A single tyrosine on a lipoate–protein ligase from Archaea draws three side chains of a nanobody towards it. The sequence shown may be only one domain of the enzyme.

Target: MKKEVTTKKAGGKLLRVKVDYTGDTINNVVLGGDFFMHPEEKIEELENSLKNTKVADVKKRVYEVVDGVVLYGVDADTIVESVLEAAK
Starting nanobody: QVQLQESGGGLVQAGDSLRLSCAASGRSISDFYMGWFRQAPGKEREFVAASARKNYYADSVKGRFTISRNNAKNTVYLQMNSLKPEDTAVYYCVAAEYTPGGSPTFFEDTDYWGQGTQVTVSS

Folding the sequences together gives this model.
Amino acid sequence: MKKEVTTKKAGGKLLRVKVDYTGDTINNVVLGGDFFMHPEEKIEELENSLKNTKVADVKKRVYEVVDGVVLYGVDADTIVESVLEAAK
Amino acid sequence: QVQLQESGGGLVQAGDSLRLSCAASGRSISDFYMGWFRQAPGKEREFVAASARKNYYADSVKGRFTISRNNAKNTVYLQMNSLKPEDTAVYYCVAAEYTPGGSPTFFEDTDYWGQGTQVTVSS
């Protein structure tokens, strides 16, 4: 199953999430949009951490990656919620 | 509510140093993630530095800029050394509500921003 969610929190930037999933397992995630992460390589690290991941583990994985990251225009909870929404 | 006032900007030559100050009133800076962003003409506002449990720096300024706080003066500083023409921008101070267990997160429209101070670095 492949789904895409586009979200913009008020006062924030565009977040686009593409999820490829099977049942309760996320096969792959692609993050896009106009938000910023520092260091920038953390976007790819986050995508990689969610490969072959159970839907129930998404919040834990996102929080682990963004610990020590500066976010601009999006927050960690919006990323989690968008990934979970796309995997429905 | 917190109000932020930046100062210390100016015109300098490449290689010079400047120290920016961000004086806060209304609430203590200890309640916030504090940060500096900058915006050059025609560009998006970009991250420079943040003060949280640790200090964070954009790659372009790491090793040259230092963020610090003085809680007694309710003031945040940005020490800018070895300035380059590419550092020319309006520098904004920002305060964002602390997020337990989260990362420093800043929003252009909903956080508390100062009015900015111009830094111009000539060749």

Residues are numbered sequentially along each chain. The tyrosine is target Tyr72, at the end of a strand that also holds Val70 and Leu71. Loops flank it: Lys9 to Lys13 on one side, Asp67 to Val69 and Gly73 to Asp75 on the others. Helix residues Tyr63, Val66 and Ala76 lie nearby.

In the starting design, binder Phe37, Trp113 and Glu108 all pack on Tyr72. Glu44 and Glu108 form salt bridges with Lys13, and Arg53 forms one with Asp67. Phe47 covers Phe36, His38 and Val70, while the long CDR3 loop lies along the strand.

Structures and outcomes alike are computed: no experiment has tested whether any change helps, harms or leaves binding as it was. Each mutant is compared with the working design, at first the starting one, and its swaps are kept only if binding is predicted to improve.

Problem: Tyr56Phe + Tyr57Phe removes two hydroxyls from CDR2. What happens to binding?

Solution: The mutant is predicted to leave binding about unchanged. Phe56 still packs on target Gly68 and Val70 and adds Val69. Residue 57 keeps its hydrogen bond to His38, which its backbone makes. Binder Glu44 loses its salt bridge with Lys13, yet the prediction hardly moves. Neither hydroxyl seems to matter much here.

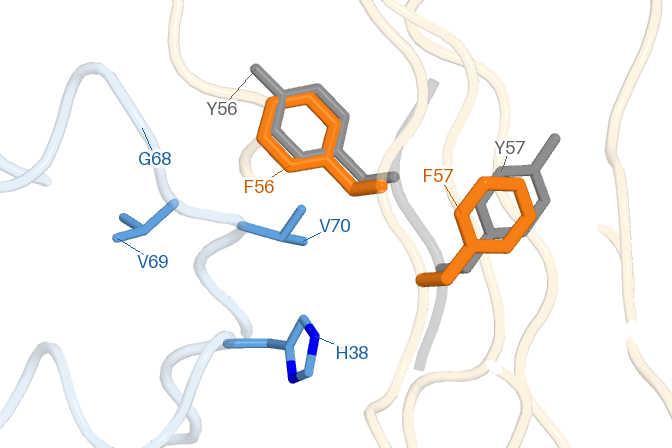
Tyr56Phe + Tyr57Phe near target His38, Gly68, Val69 and Val70, with old side chains gray, new ones orange and target residues blue. These views use one predicted model apiece and draw its polar contacts as dashes; some don't hold up in repeat predictions, and the text doesn't count them.

Problem: Gly101Met + Thr105Ile enlarges two CDR3 positions. Does the loop benefit?

Solution: No, this mutant is predicted to impair binding. Gly101 had only grazed Tyr63, and Met101 finds no lasting contact. Ile105 trades packing on Leu71 and Asp75 for Val70, with backbone hydrogen bonds to Val69 and Leu71. The whole pose shifts and Arg53 loses its salt bridge with Asp67. Perhaps the added bulk forces the shift, but the two swaps can't be separated.

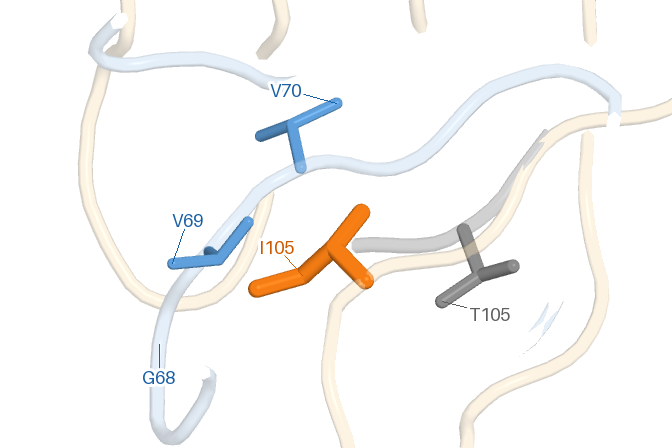
Thr105Ile near target Gly68, Val69 and Val70, with the old binder laid onto the new pose.

Problem: Ser103Arg + Asp109Phe puts a long, charged side chain in mid-CDR3 and an aromatic ring near its end. How does the mutant fare?

Solution: It is predicted to impair binding severely. Ser103 had lightly touched Val66 and Val69, and Asp109 had packed on Gly11; the model now places neither new side chain reliably. A charged arginine probably suits the valines poorly, though Phe109 may share the blame.

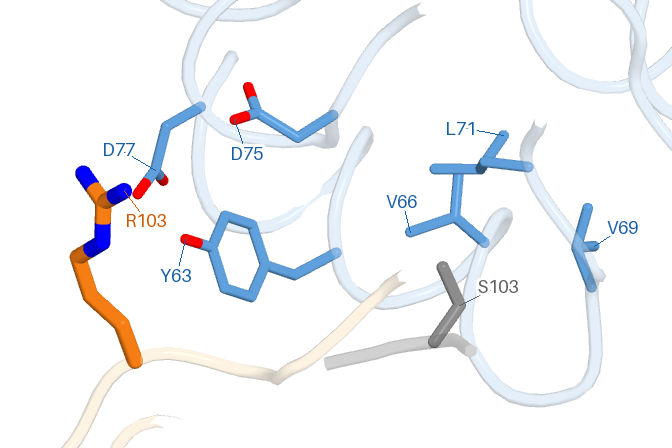
Ser103Arg laid onto the earlier design's pose, near target Tyr63, Val66, Val69, Leu71, Asp75 and Asp77.

Problem: Ala50Thr adds a small, partly polar side chain in CDR2. Is that enough to matter?

Solution: Binding is predicted to stay about the same. Thr50, like Ala50, only brushes Val70. Elsewhere, the Tyr56 side chain gains a hydrogen bond to the backbone of Gly68, and Gly102 gains a backbone pairing with the same glycine. Those gains don't register in the outcome, and the contacts don't say why.

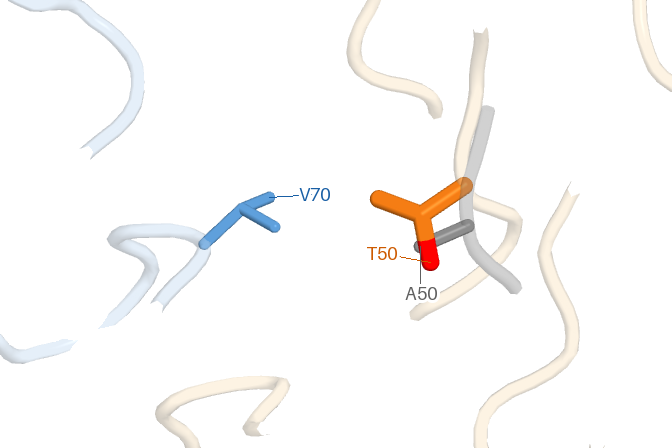
Ala50Thr beside target Val70.

Problem: Arg53Gly + Gly101Val + Phe107Asp changes one CDR2 and two CDR3 positions. What is the net effect?

Solution: The mutant is predicted to impair binding. Gly53 abandons the salt bridge with Asp67. Val101 gains packing on Tyr63 and Ala76, but Asp107 keeps only faint contact where Phe107 had packed on Lys9, Gly12, Gly73, Val74 and Asp75. The losses probably outweigh the gain, though their shares are unknown.

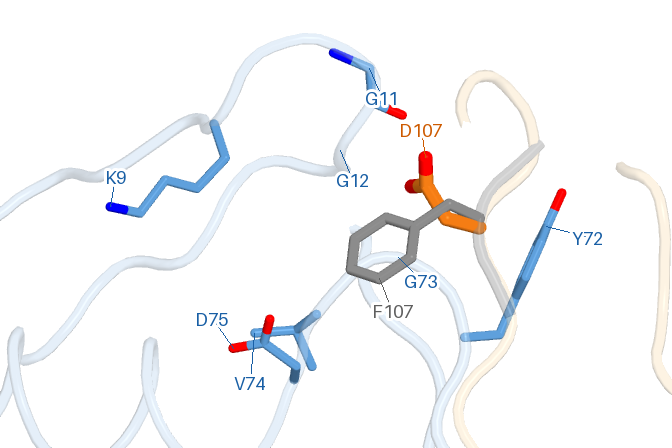
Phe107Asp near target Lys9, Gly11, Gly12, Tyr72, Gly73, Val74 and Asp75.

Problem: Pro104Phe places a large aromatic ring in CDR3, over the target strand. Does more surface mean a better fit?

Solution: Not here, since the swap is predicted to impair binding. On paper the contacts grow: Phe104 keeps Val70 and the backbone hydrogen bond with Leu71, and adds Gly68 and a bond with Val69. Ser103 also packs on Val66 and Leu71. The contacts therefore don't explain the loss.

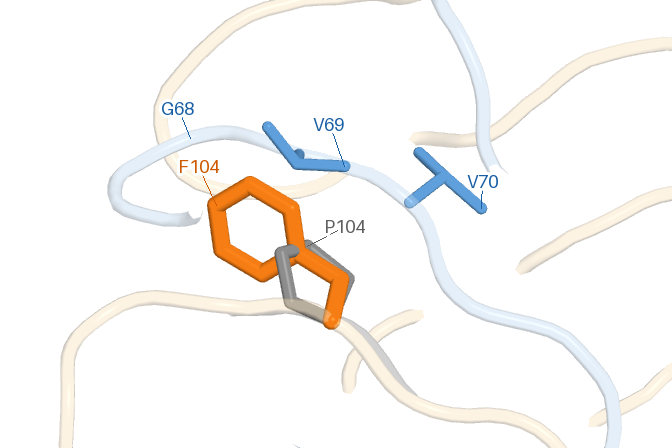
Pro104Phe near target Gly68, Val69 and Val70.

Problem: Pro104Ser + Phe107Leu makes two CDR3 side chains smaller. Can the loop spare them?

Solution: Apparently not both, as binding is predicted to be impaired. Pro104 had packed on Val70, and Phe107 on the two loops around Gly12 and Val74. Neither replacement is placed with confidence. Lost nonpolar surface is a likely reason, but the swaps came as a pair.

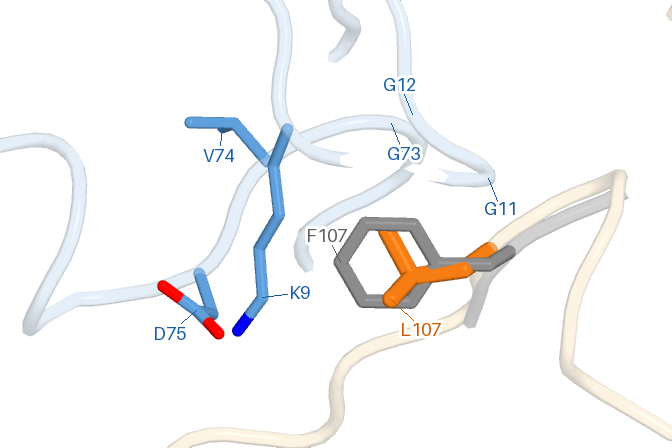
Phe107Leu near target Lys9, Gly11, Gly12, Gly73, Val74 and Asp75.

Problem: Ala58His puts an imidazole ring at the CDR2 edge, facing target His38. Is it useful?

Solution: The swap is predicted to make little difference to binding. Ala58 had just reached His38, and His58 now packs on it. One more contact at this edge seems to be worth little.

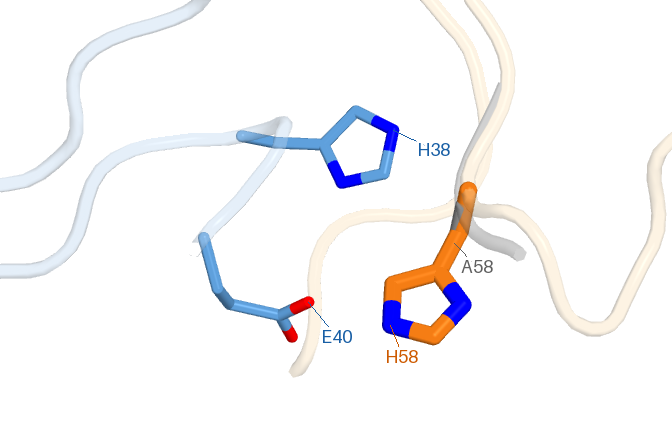
Ala58His near target His38 and Glu40.

Problem: Pro100Glu + Ser103Ala brings a negative charge to early CDR3 and removes a hydroxyl further along. Which way does binding go?

Solution: The pair is predicted to improve binding, so both swaps join the working design. Pro100 had no steady contact, and Glu100 sits near the like charge of Asp77, which is no obvious benefit. Ala103 packs on Val66 and Leu71, where Ser103 had barely met Val66 and Val69. A small nonpolar side chain plausibly suits that patch, but neither swap was tested alone.

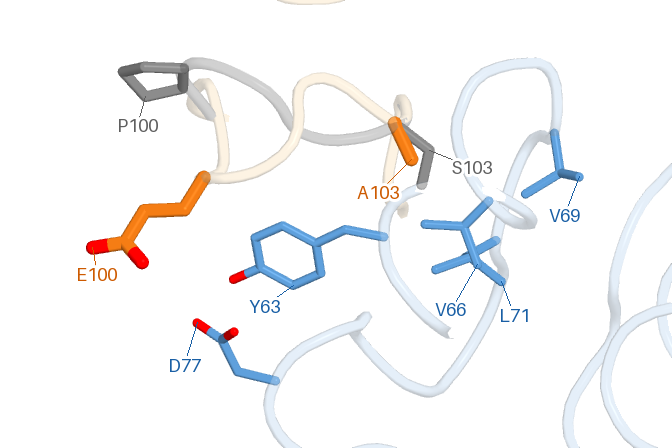
Ser103Ala + Pro100Glu near target Tyr63, Val66, Val69, Leu71 and Asp77.

Problem: Asp59Ser + Phe106Gln removes a charge from CDR2 and an aromatic ring from CDR3. What follows?

Solution: Binding is predicted to be badly impaired. Asp59 had merely skimmed His38, whereas Phe106 had packed on Val70 and shared backbone hydrogen bonds with Leu71 and Gly73. Neither new residue gets a dependable position. Polar Gln106 is probably a poor stand-in beside Val70, though the mutant doesn't isolate it.

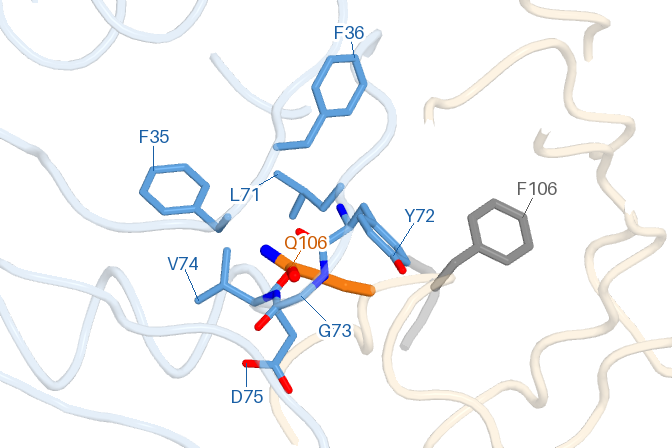
Phe106Gln laid onto the earlier design's pose, near target Phe35, Phe36, Leu71, Tyr72, Gly73, Val74 and Asp75.

Problem: Phe106Tyr keeps the CDR3 ring and adds one hydroxyl. Is so small a change tolerated?

Solution: Far from it: this lone swap is predicted to impair binding heavily. The model loses confidence in the placement of residue 106, and with it the Val70 packing and the backbone bonds to Leu71 and Gly73. The extra polar group may not suit this nonpolar spot.

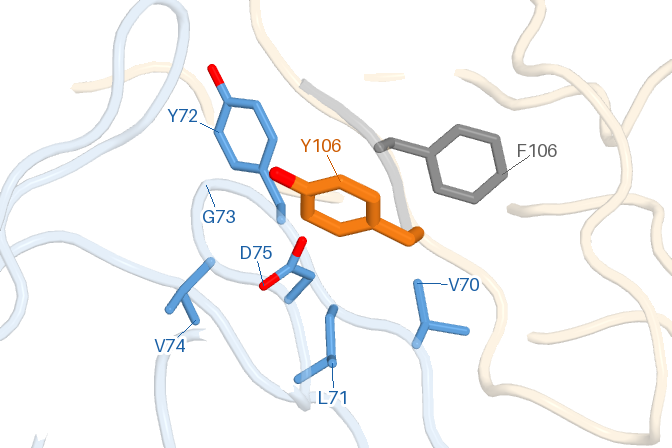
Phe106Tyr near target Val70, Leu71, Tyr72, Gly73, Val74 and Asp75.

Problem: Phe107Asn swaps the neighbouring CDR3 ring for a small polar amide. Can a hydrogen bond replace the ring?

Solution: It can't, by this prediction, which has binding strongly impaired. The Asn107 side chain does bond to the backbone of Gly11, but the packing on Lys9, Gly12, Gly73, Val74 and Asp75 disappears. That broad contact probably counts for more than the new bond.

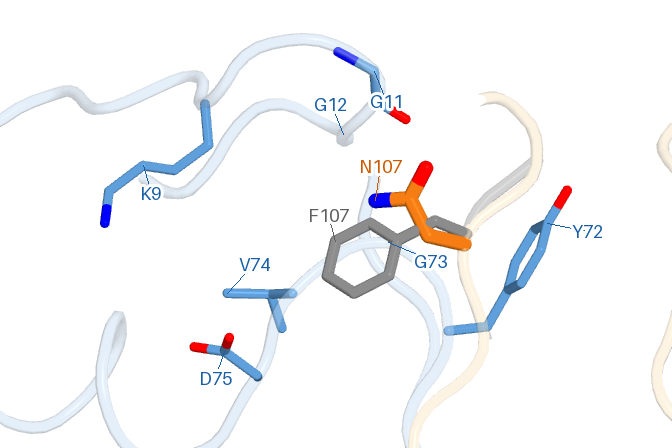
Phe107Asn near target Lys9, Gly11, Gly12, Tyr72, Gly73, Val74 and Asp75.

Problem: Ala50Tyr + Phe107Tyr adds a large ring in CDR2 and a hydroxyl to the CDR3 ring. Does keeping position 107 aromatic suffice?

Solution: Not in this pairing, which is predicted to impair binding greatly. Ala50 had little contact to lose, while Phe107 had much, and neither tyrosine is positioned convincingly. Crowding by Tyr50 is one possible cause, but Tyr107 can't be cleared.

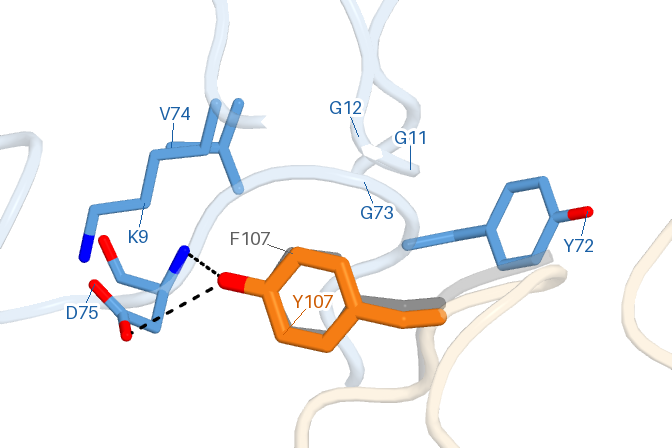
Phe107Tyr near target Lys9, Gly11, Gly12, Tyr72, Gly73, Val74 and Asp75.

Problem: Gly101Ser gives CDR3 a very small polar side chain near target Tyr63. What does it bring?

Solution: A large gain: the swap is predicted to improve binding markedly, and Ser101 enters the working design. Where Gly101 scarcely met Tyr63, Ser101 packs on it, and Glu100 now packs on and hydrogen-bonds to the same tyrosine. Serine may be just big enough to add contact without crowding.

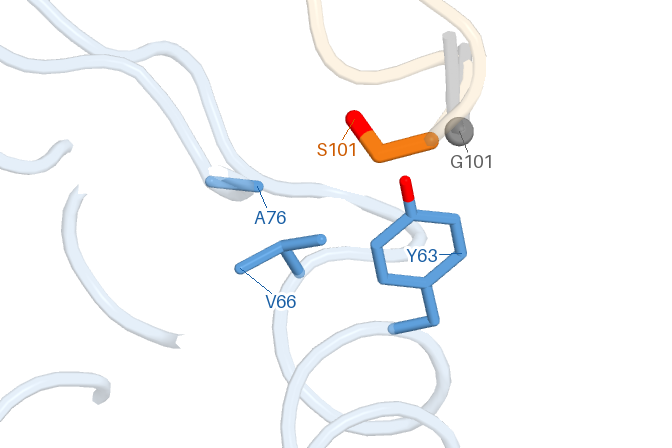
Gly101Ser near target Tyr63, Val66 and Ala76.

Problem: Thr105Val + Glu108Asp exchanges a hydroxyl for a methyl and shortens an acid, both in CDR3. Is the shorter acid equivalent?

Solution: The mutant is predicted to impair binding. Val105 keeps the Leu71 and Asp75 packing. Asp108 retains its contacts with Tyr72 but drops the salt bridge with Lys13, probably because it is shorter. Phe107 also leaves Lys9, and Trp113 leaves Tyr72. The pairing prevents a firm verdict on either swap.

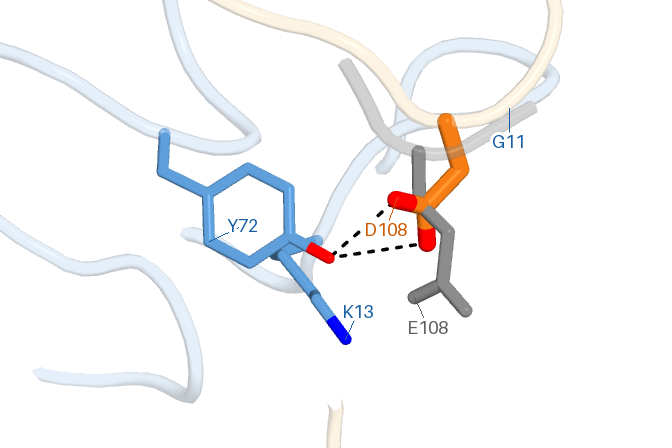
Glu108Asp near target Gly11, Lys13 and Tyr72.

Problem: Tyr56Phe now stands alone in CDR2. Does the hydroxyl matter in this improved background?

Solution: Binding is predicted to hold about level. Phe56 packs on Gly68 and Val70 as Tyr56 did, and also reaches Val69. The ring appears to supply what matters here.

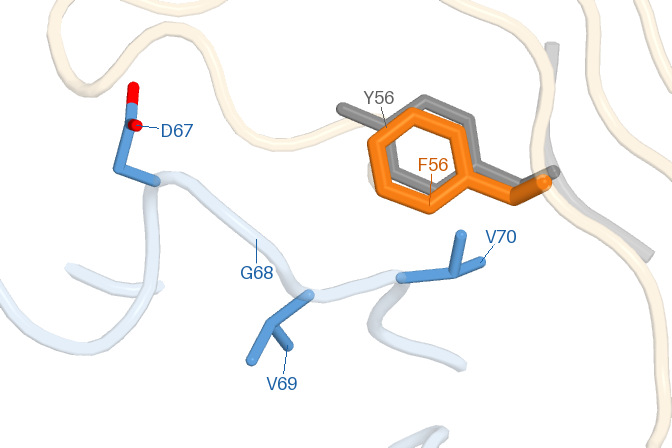
Tyr56Phe near target Asp67, Gly68, Val69 and Val70.

Problem: Pro104Ile + Thr105Val + Asp109Gly reshapes three CDR3 positions. Do they work together?

Solution: They do, as the mutant is predicted to improve binding, and all three swaps are carried forward. Ile104 keeps Val70 and the Leu71 backbone bond while adding Gly68 and a bond with Val69. Val105 preserves its predecessor's packing, and Gly109 exchanges packing on Gly11 for a backbone bond. Glu100 loses its salt bridge with Lys59 and its hydrogen bond to Tyr63, but also its closeness to Asp77. Nonpolar side chains probably suit the strand, though credit can't be divided.

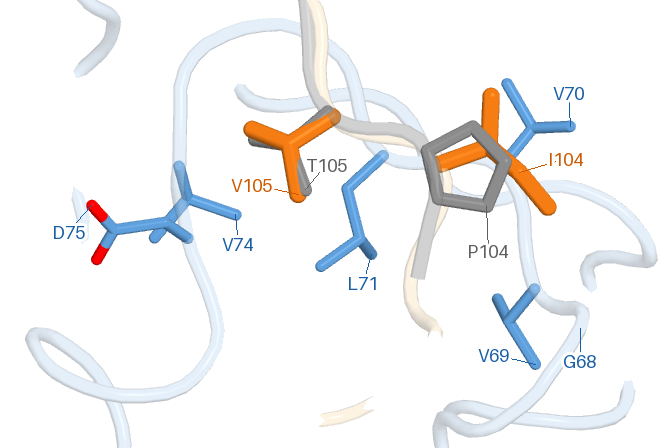
Pro104Ile + Thr105Val near target Gly68, Val69, Val70, Leu71, Val74 and Asp75.

This last mutant is the best design overall, with binding predicted to be far stronger than at the start. It carries Pro100Glu, Gly101Ser, Ser103Ala, Pro104Ile, Thr105Val and Asp109Gly.

Final nanobody: QVQLQESGGGLVQAGDSLRLSCAASGRSISDFYMGWFRQAPGKEREFVAASARKNYYADSVKGRFTISRNNAKNTVYLQMNSLKPEDTAVYYCVAAEYTESGAIVFFEGTDYWGQGTQVTVSS

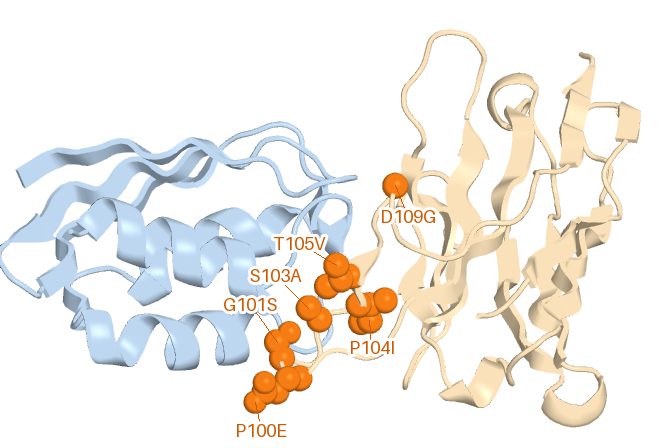
The whole final complex, with the target pale blue, the binder pale orange and the side chains that differ from the start shown as orange spheres.

What does this target want from a binder? The predictions favor a CDR3 that lies along Val69 to Gly73 and pairs with it through backbone hydrogen bonds. Phe106 is the least forgiving position: even tyrosine fails there. Phe107 should also stay, since asparagine alone is costly and no mutant that replaces this ring does well.

Around these rings, small or nonpolar side chains are favored: serine at 101 on its own evidence, and alanine at 103, isoleucine at 104 and valine at 105 only as parts of successful groups. Phenylalanine at 104 is best avoided, and so, more tentatively, are arginine at 103 and bulkier residues at 101. Glu108 is worth keeping for Tyr72, although its salt bridge with Lys13 is absent from the final model, where Glu44 still holds that lysine. CDR2 is more relaxed: Thr50, Phe56 and His58 each change little. Phe37, Phe47 and Trp113 pack on the target throughout the final framework contact, but no swap tests them.